The target is bS6, a protein of the small ribosomal subunit, here from Alphaproteobacteria. The site is the end of a helix, a short loop and the strand that follows, and the binder is a nanobody.

Target sequence: MSKYESVYIARQDFSTAQVEALNEKLNETLVGLGATVAKTEYWGLRSLTYRVKKNRKGHYTLFQIDADKDAIAEYERQMRFNEDVLRQMTVKVDAFEEEQSAILRNRDERGSRGPRRSGPRQ

Starting nanobody: QLQLVESGGGLVQAGGSLRLSCTASGSAYAMGWFRQGPGKEREFVASIFVSSGTTYYADSVKGRFTISRDNAKNTLYLQMNSLKSEDTAVYYCAAYEKLGTTDSIRHWGKGTRVTVSS

Every structure and outcome here is a computer prediction, untested by experiment. Numbering runs sequentially along each chain, without an antibody scheme. Each mutant is made from the baseline, the best binder so far, and its changes carry forward only if it becomes the new baseline.

## Mutant 1: F49R

F49R produces much weaker predicted binding. The binder's F49 rests on E28, V31 and G32 of the target helix. Arginine keeps only E28, forming a salt bridge, which suggests that pairing charges does not pay for putting a charged group on this partly nonpolar patch.

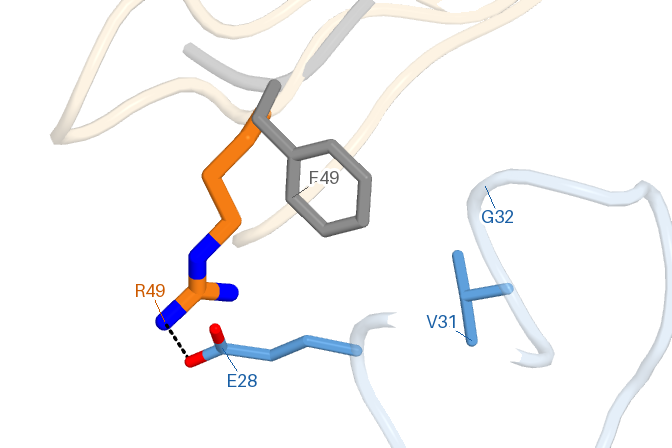
F49R, with the old side chain gray, the new one orange, and target residues E28, V31 and G32 blue. In every panel, a dashed line is a polar contact in that particular model; some don't hold up in repeat predictions, and the text doesn't count them.

## Mutant 2: Y29R, F49N, S104D

The binder bearing Y29R, F49N and S104D is predicted to engage the target far less tightly than the baseline. The original residues touch the target helix and hydrogen-bond to the strand's V37. The mutant cannot be placed reliably, so blaming the two lost aromatic rings is only a guess.

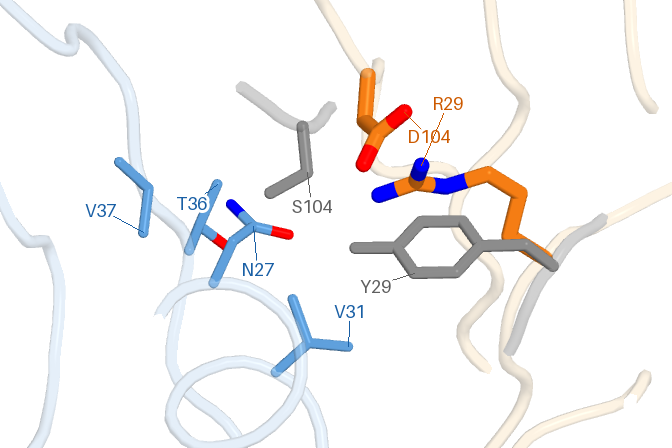
S104D and Y29R, overlaid on the baseline pose, with target N27, V31 and V37.

## Mutant 3: F49Q, T102M

With F49Q and T102M, affinity is estimated to be far below the baseline's. Position 49 turns polar, while methionine removes the hydroxyl from a threonine nestled against target N23, E24 and T40. Either could hurt, and no dependable complex emerges to say which.

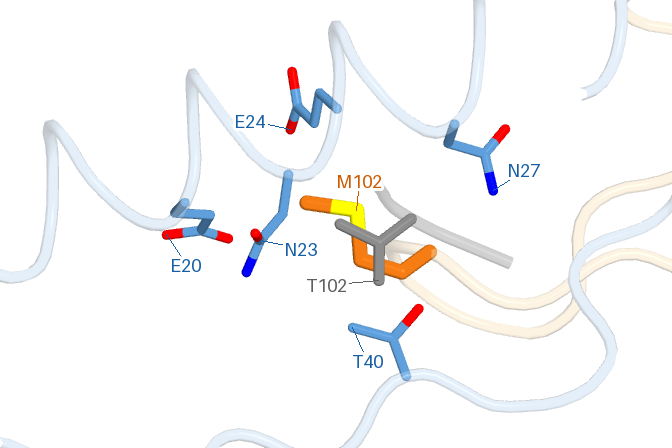
T102M, with target N23, E24, N27 and T40.

## Mutant 4: A30V, Y96F, R106L

As far as predicted binding goes, A30V, Y96F and R106L together are very detrimental. In the baseline, A30 grazes target V31, Y96 leans on it, and R106 hydrogen-bonds to target G34 and T36. Leucine's side chain cannot make such bonds, though the mutant's own contacts are uncertain.

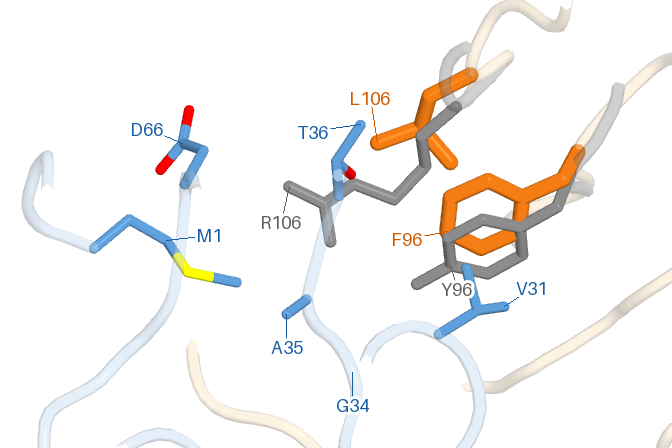
Y96F and R106L, overlaid on the baseline pose, with target V31, G34 and T36.

## Mutant 5: S104T

Modelled binding after S104T is better, making this the new baseline. Threonine keeps serine's hydrogen bonds to the backbone of target V37 and adds contact with target V31. Its extra methyl group probably supplies useful nonpolar packing, even as the binder's Y29 loses its hydrogen bond to target N27.

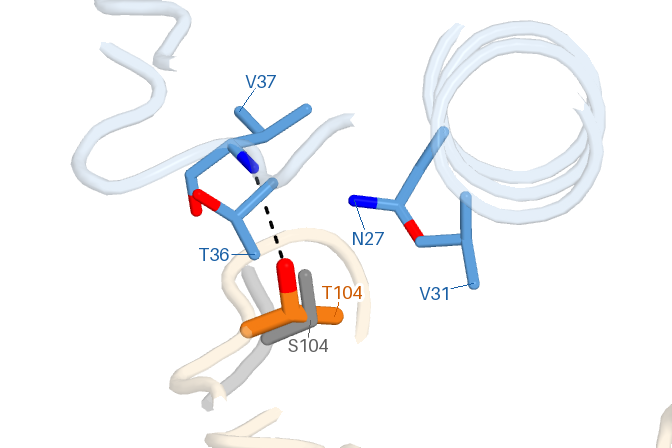
S104T, with target N27, V31, T36 and V37.

## Mutant 6: F49R

On the new baseline, F49R produces much weaker predicted binding. Arginine again trades the ring's packing against target E28, V31 and G32 for a salt bridge to E28, reinforcing the idea that this position prefers a nonpolar side chain.

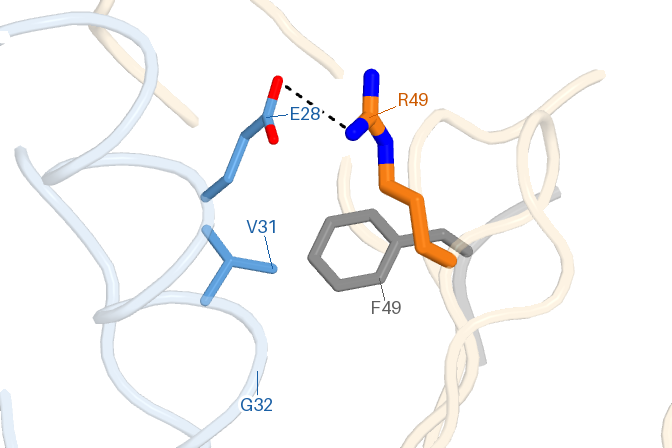
F49R, with target E28, V31 and G32.

## Mutant 7: F49Y, Y96R, D103P

The binder bearing F49Y, Y96R and D103P is expected to hold the target far less tightly than the baseline, and its placement is unresolved. Arginine brings charge to a position beside target V31, while proline removes the side chain that hydrogen-bonds to target T40 and may distort the binder's loop. No single change can be blamed.

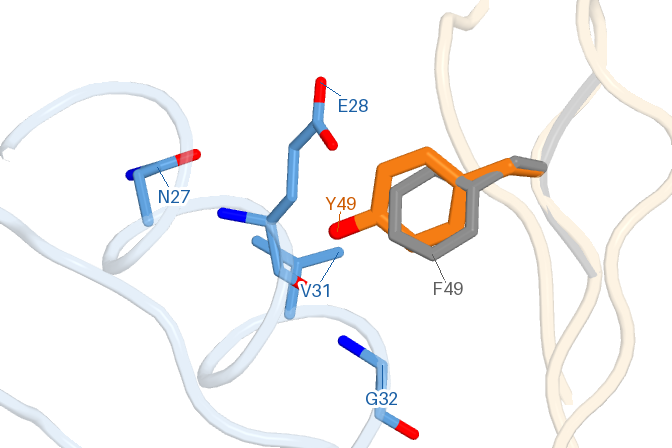
F49Y, overlaid on the baseline pose, with target E28, V31 and G32.

## Mutant 8: F49L, D103W, T104S

With F49L, D103W and T104S, estimated affinity is far lower than the baseline's. The binder shifts: W103 lies against the target helix and takes over the backbone pairing with target V37 from position 104. Both L49 and S104 lose contact with target V31. Tryptophan's bulk may drive this rearrangement.

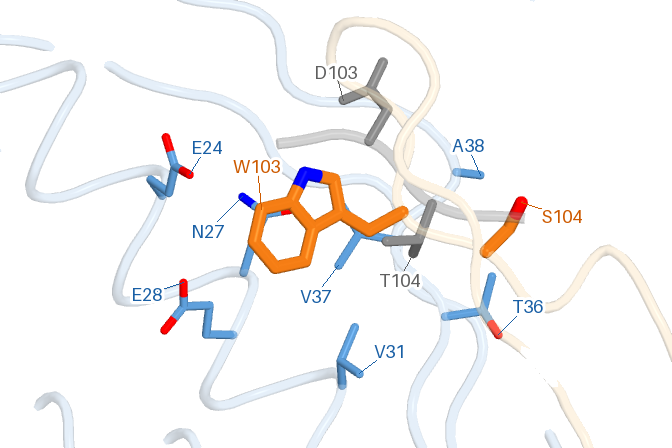
D103W and T104S, with target E24, N27, E28, V31, T36 and V37.

## Mutant 9: T101N, T104Y

For predicted binding, the pair T101N and T104Y is detrimental. Position 101 still touches target E24. Y104 reaches target V31 but loses threonine's hydrogen bonds to V37, suggesting that a large ring keeps the binder's backbone from meeting the target strand.

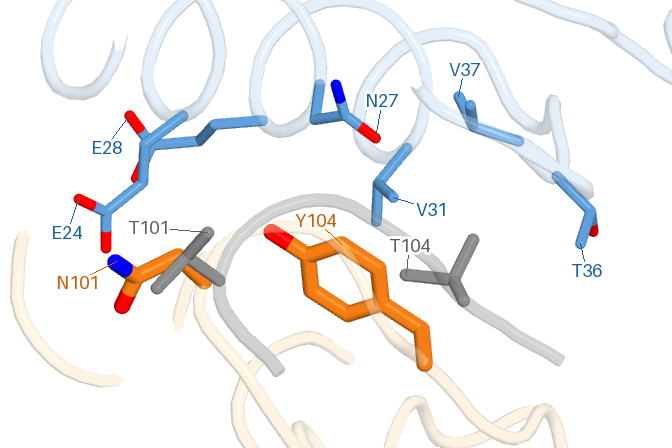
T104Y and T101N, with target E24, V31 and V37.

## Mutant 10: R106H

Computed binding after R106H is far worse than the baseline's. R106 hydrogen-bonds to the target's G34 backbone, lies against its T36 and forms a salt bridge with its D66. Histidine, shorter and mostly uncharged, probably cannot span this surface, although there is no trustworthy mutant structure to check.

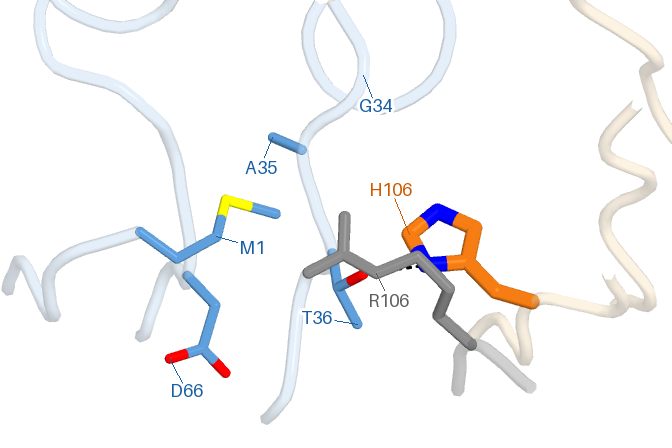
R106H, with target G34, T36 and D66.

## Mutant 11: S47H, T101N, T102N

Together, S47H, T101N and T102N produce weaker predicted binding. On the target, H47 hydrogen-bonds to the V31 backbone instead of G32, N101 leaves E24, and N102 swaps a hydrogen bond to T40 for one to N23. Losses elsewhere, including binder T104's contact with target V31, may outweigh the new bonds.

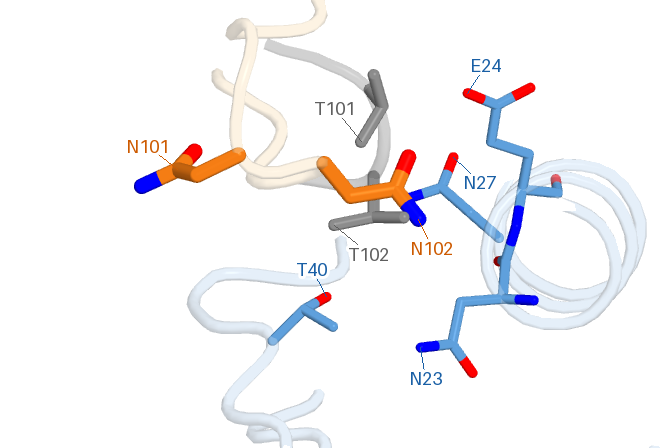
T102N and T101N, with target N23, E24, N27 and T40.

## Mutant 12: S47R, Y96L

The binder bearing S47R and Y96L is predicted to engage far less tightly than the baseline. Arginine may be too large where serine meets the target's G32 backbone, and leucine cannot reproduce tyrosine's hydrogen bond to target G34. The modelled complex is too uncertain to settle the cause.

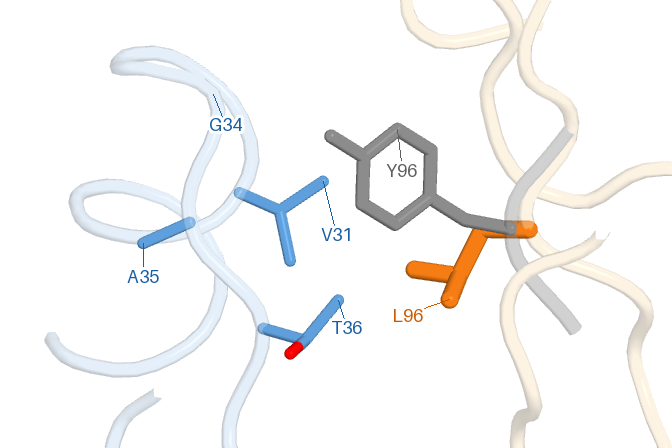
Y96L, overlaid on the baseline pose, with target V31, G34 and T36.

## Mutant 13: F49I, Y96I

With F49I and Y96I, affinity is estimated to be higher, and this becomes the baseline. I49 retains only target E28 and I96 only target V31. The binder's Y29 gains contact with E28, while its R106 loses the salt bridge to target D66. Both changed positions are nonpolar, but these sparser contacts do not explain the gain.

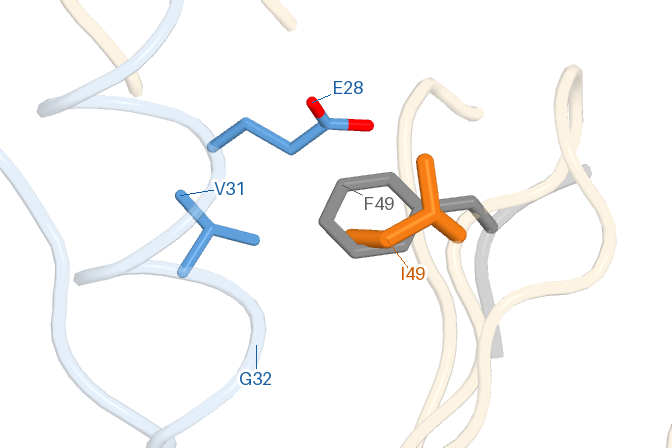
F49I, with target E28, V31 and G32.

## Mutant 14: I96Y, T102A, D103K

As far as predicted binding goes, I96Y, T102A and D103K are jointly beneficial, giving a new baseline. The restored Y96 touches target V31 and T36. A102 lets go of the target helix and pairs backbone to backbone with the strand's T40. K103 keeps target A38 but gives up K39 and T40. A small residue at 102 may let the backbones meet, though its effect is not isolated.

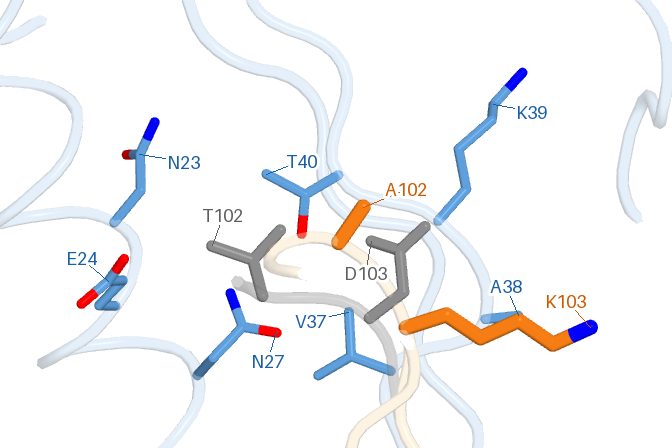
T102A and D103K, with target N23, E24, A38, K39 and T40.

## Mutant 15: A102Q, K103W, T104H

Modelled binding after A102Q, K103W and T104H is far worse than the baseline's. Q102 and W103 rest on the target strand, and H104 hydrogen-bonds to target N27. However, the backbone pairing with target V37 and T40 disappears, plausibly because the larger side chains crowd it out.

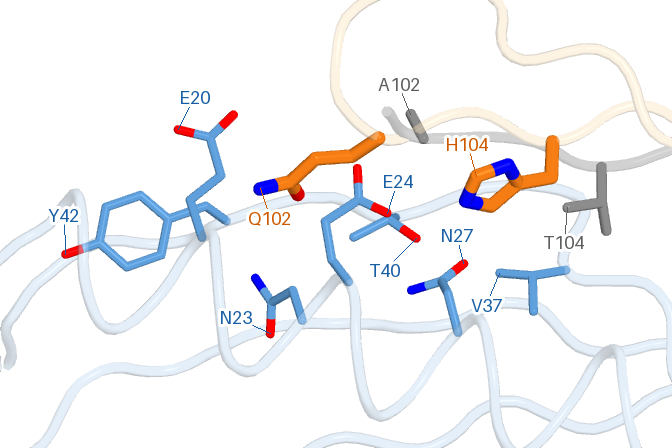
T104H and A102Q, with target N27, V37 and T40.

## Mutant 16: I49F, A102V

Together, I49F and A102V produce weaker predicted binding. F49 regains target V31 and G32, but the binder's Y29 and S47 lose packing against target E28 and G32, respectively. V102 still hydrogen-bonds to target T40, though no longer backbone to backbone. Either change could account for the drop.

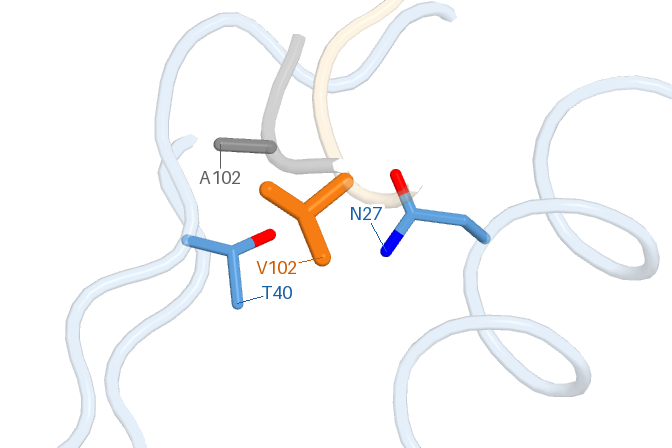
A102V, with target N27 and T40.

## What the target asks of a binder

The best design is mutant 14, which carries F49I, T102A, D103K and S104T and is predicted to bind far better than the start.

Final sequence: QLQLVESGGGLVQAGGSLRLSCTASGSAYAMGWFRQGPGKEREFVASIIVSSGTTYYADSVKGRFTISRDNAKNTLYLQMNSLKSEDTAVYYCAAYEKLGTAKTIRHWGKGTRVTVSS

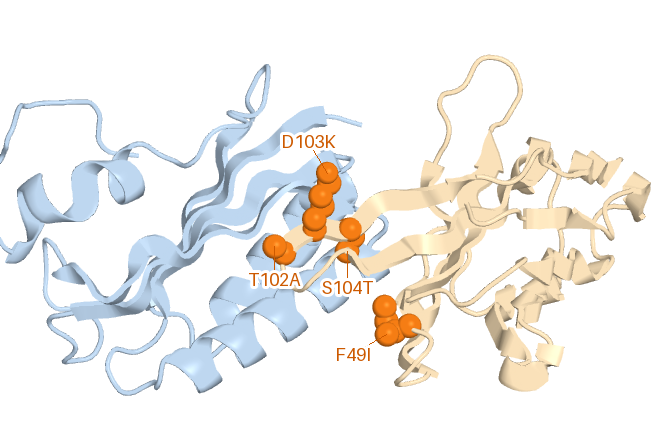
The final complex, with the target pale blue, the binder pale orange, and side chains that differ from the start as orange spheres.

The predictions favor a binder loop that pairs its backbone with the target strand at V37 and T40. Threonine at binder position 104 has the clearest support, keeping that pairing while touching target V31. Alanine at 102 and lysine at 103 do well alongside tyrosine at 96. Arginine is worth keeping at 106, where it reaches target G34 and T36.

Against the target's helix and loop, the favored binder surface is largely nonpolar or aromatic: Y29, F34, F44, I49, Y56 and Y96, with a small S47 hydrogen-bonding to the target backbone. Of these, F34, F44 and Y56 are never varied.

The predictions argue most directly against arginine at 49, despite its salt bridge, and histidine at 106. Bulky replacements at 47, 102 and 104, and tryptophan or proline at 103, also look best avoided, although that evidence comes only from combined changes.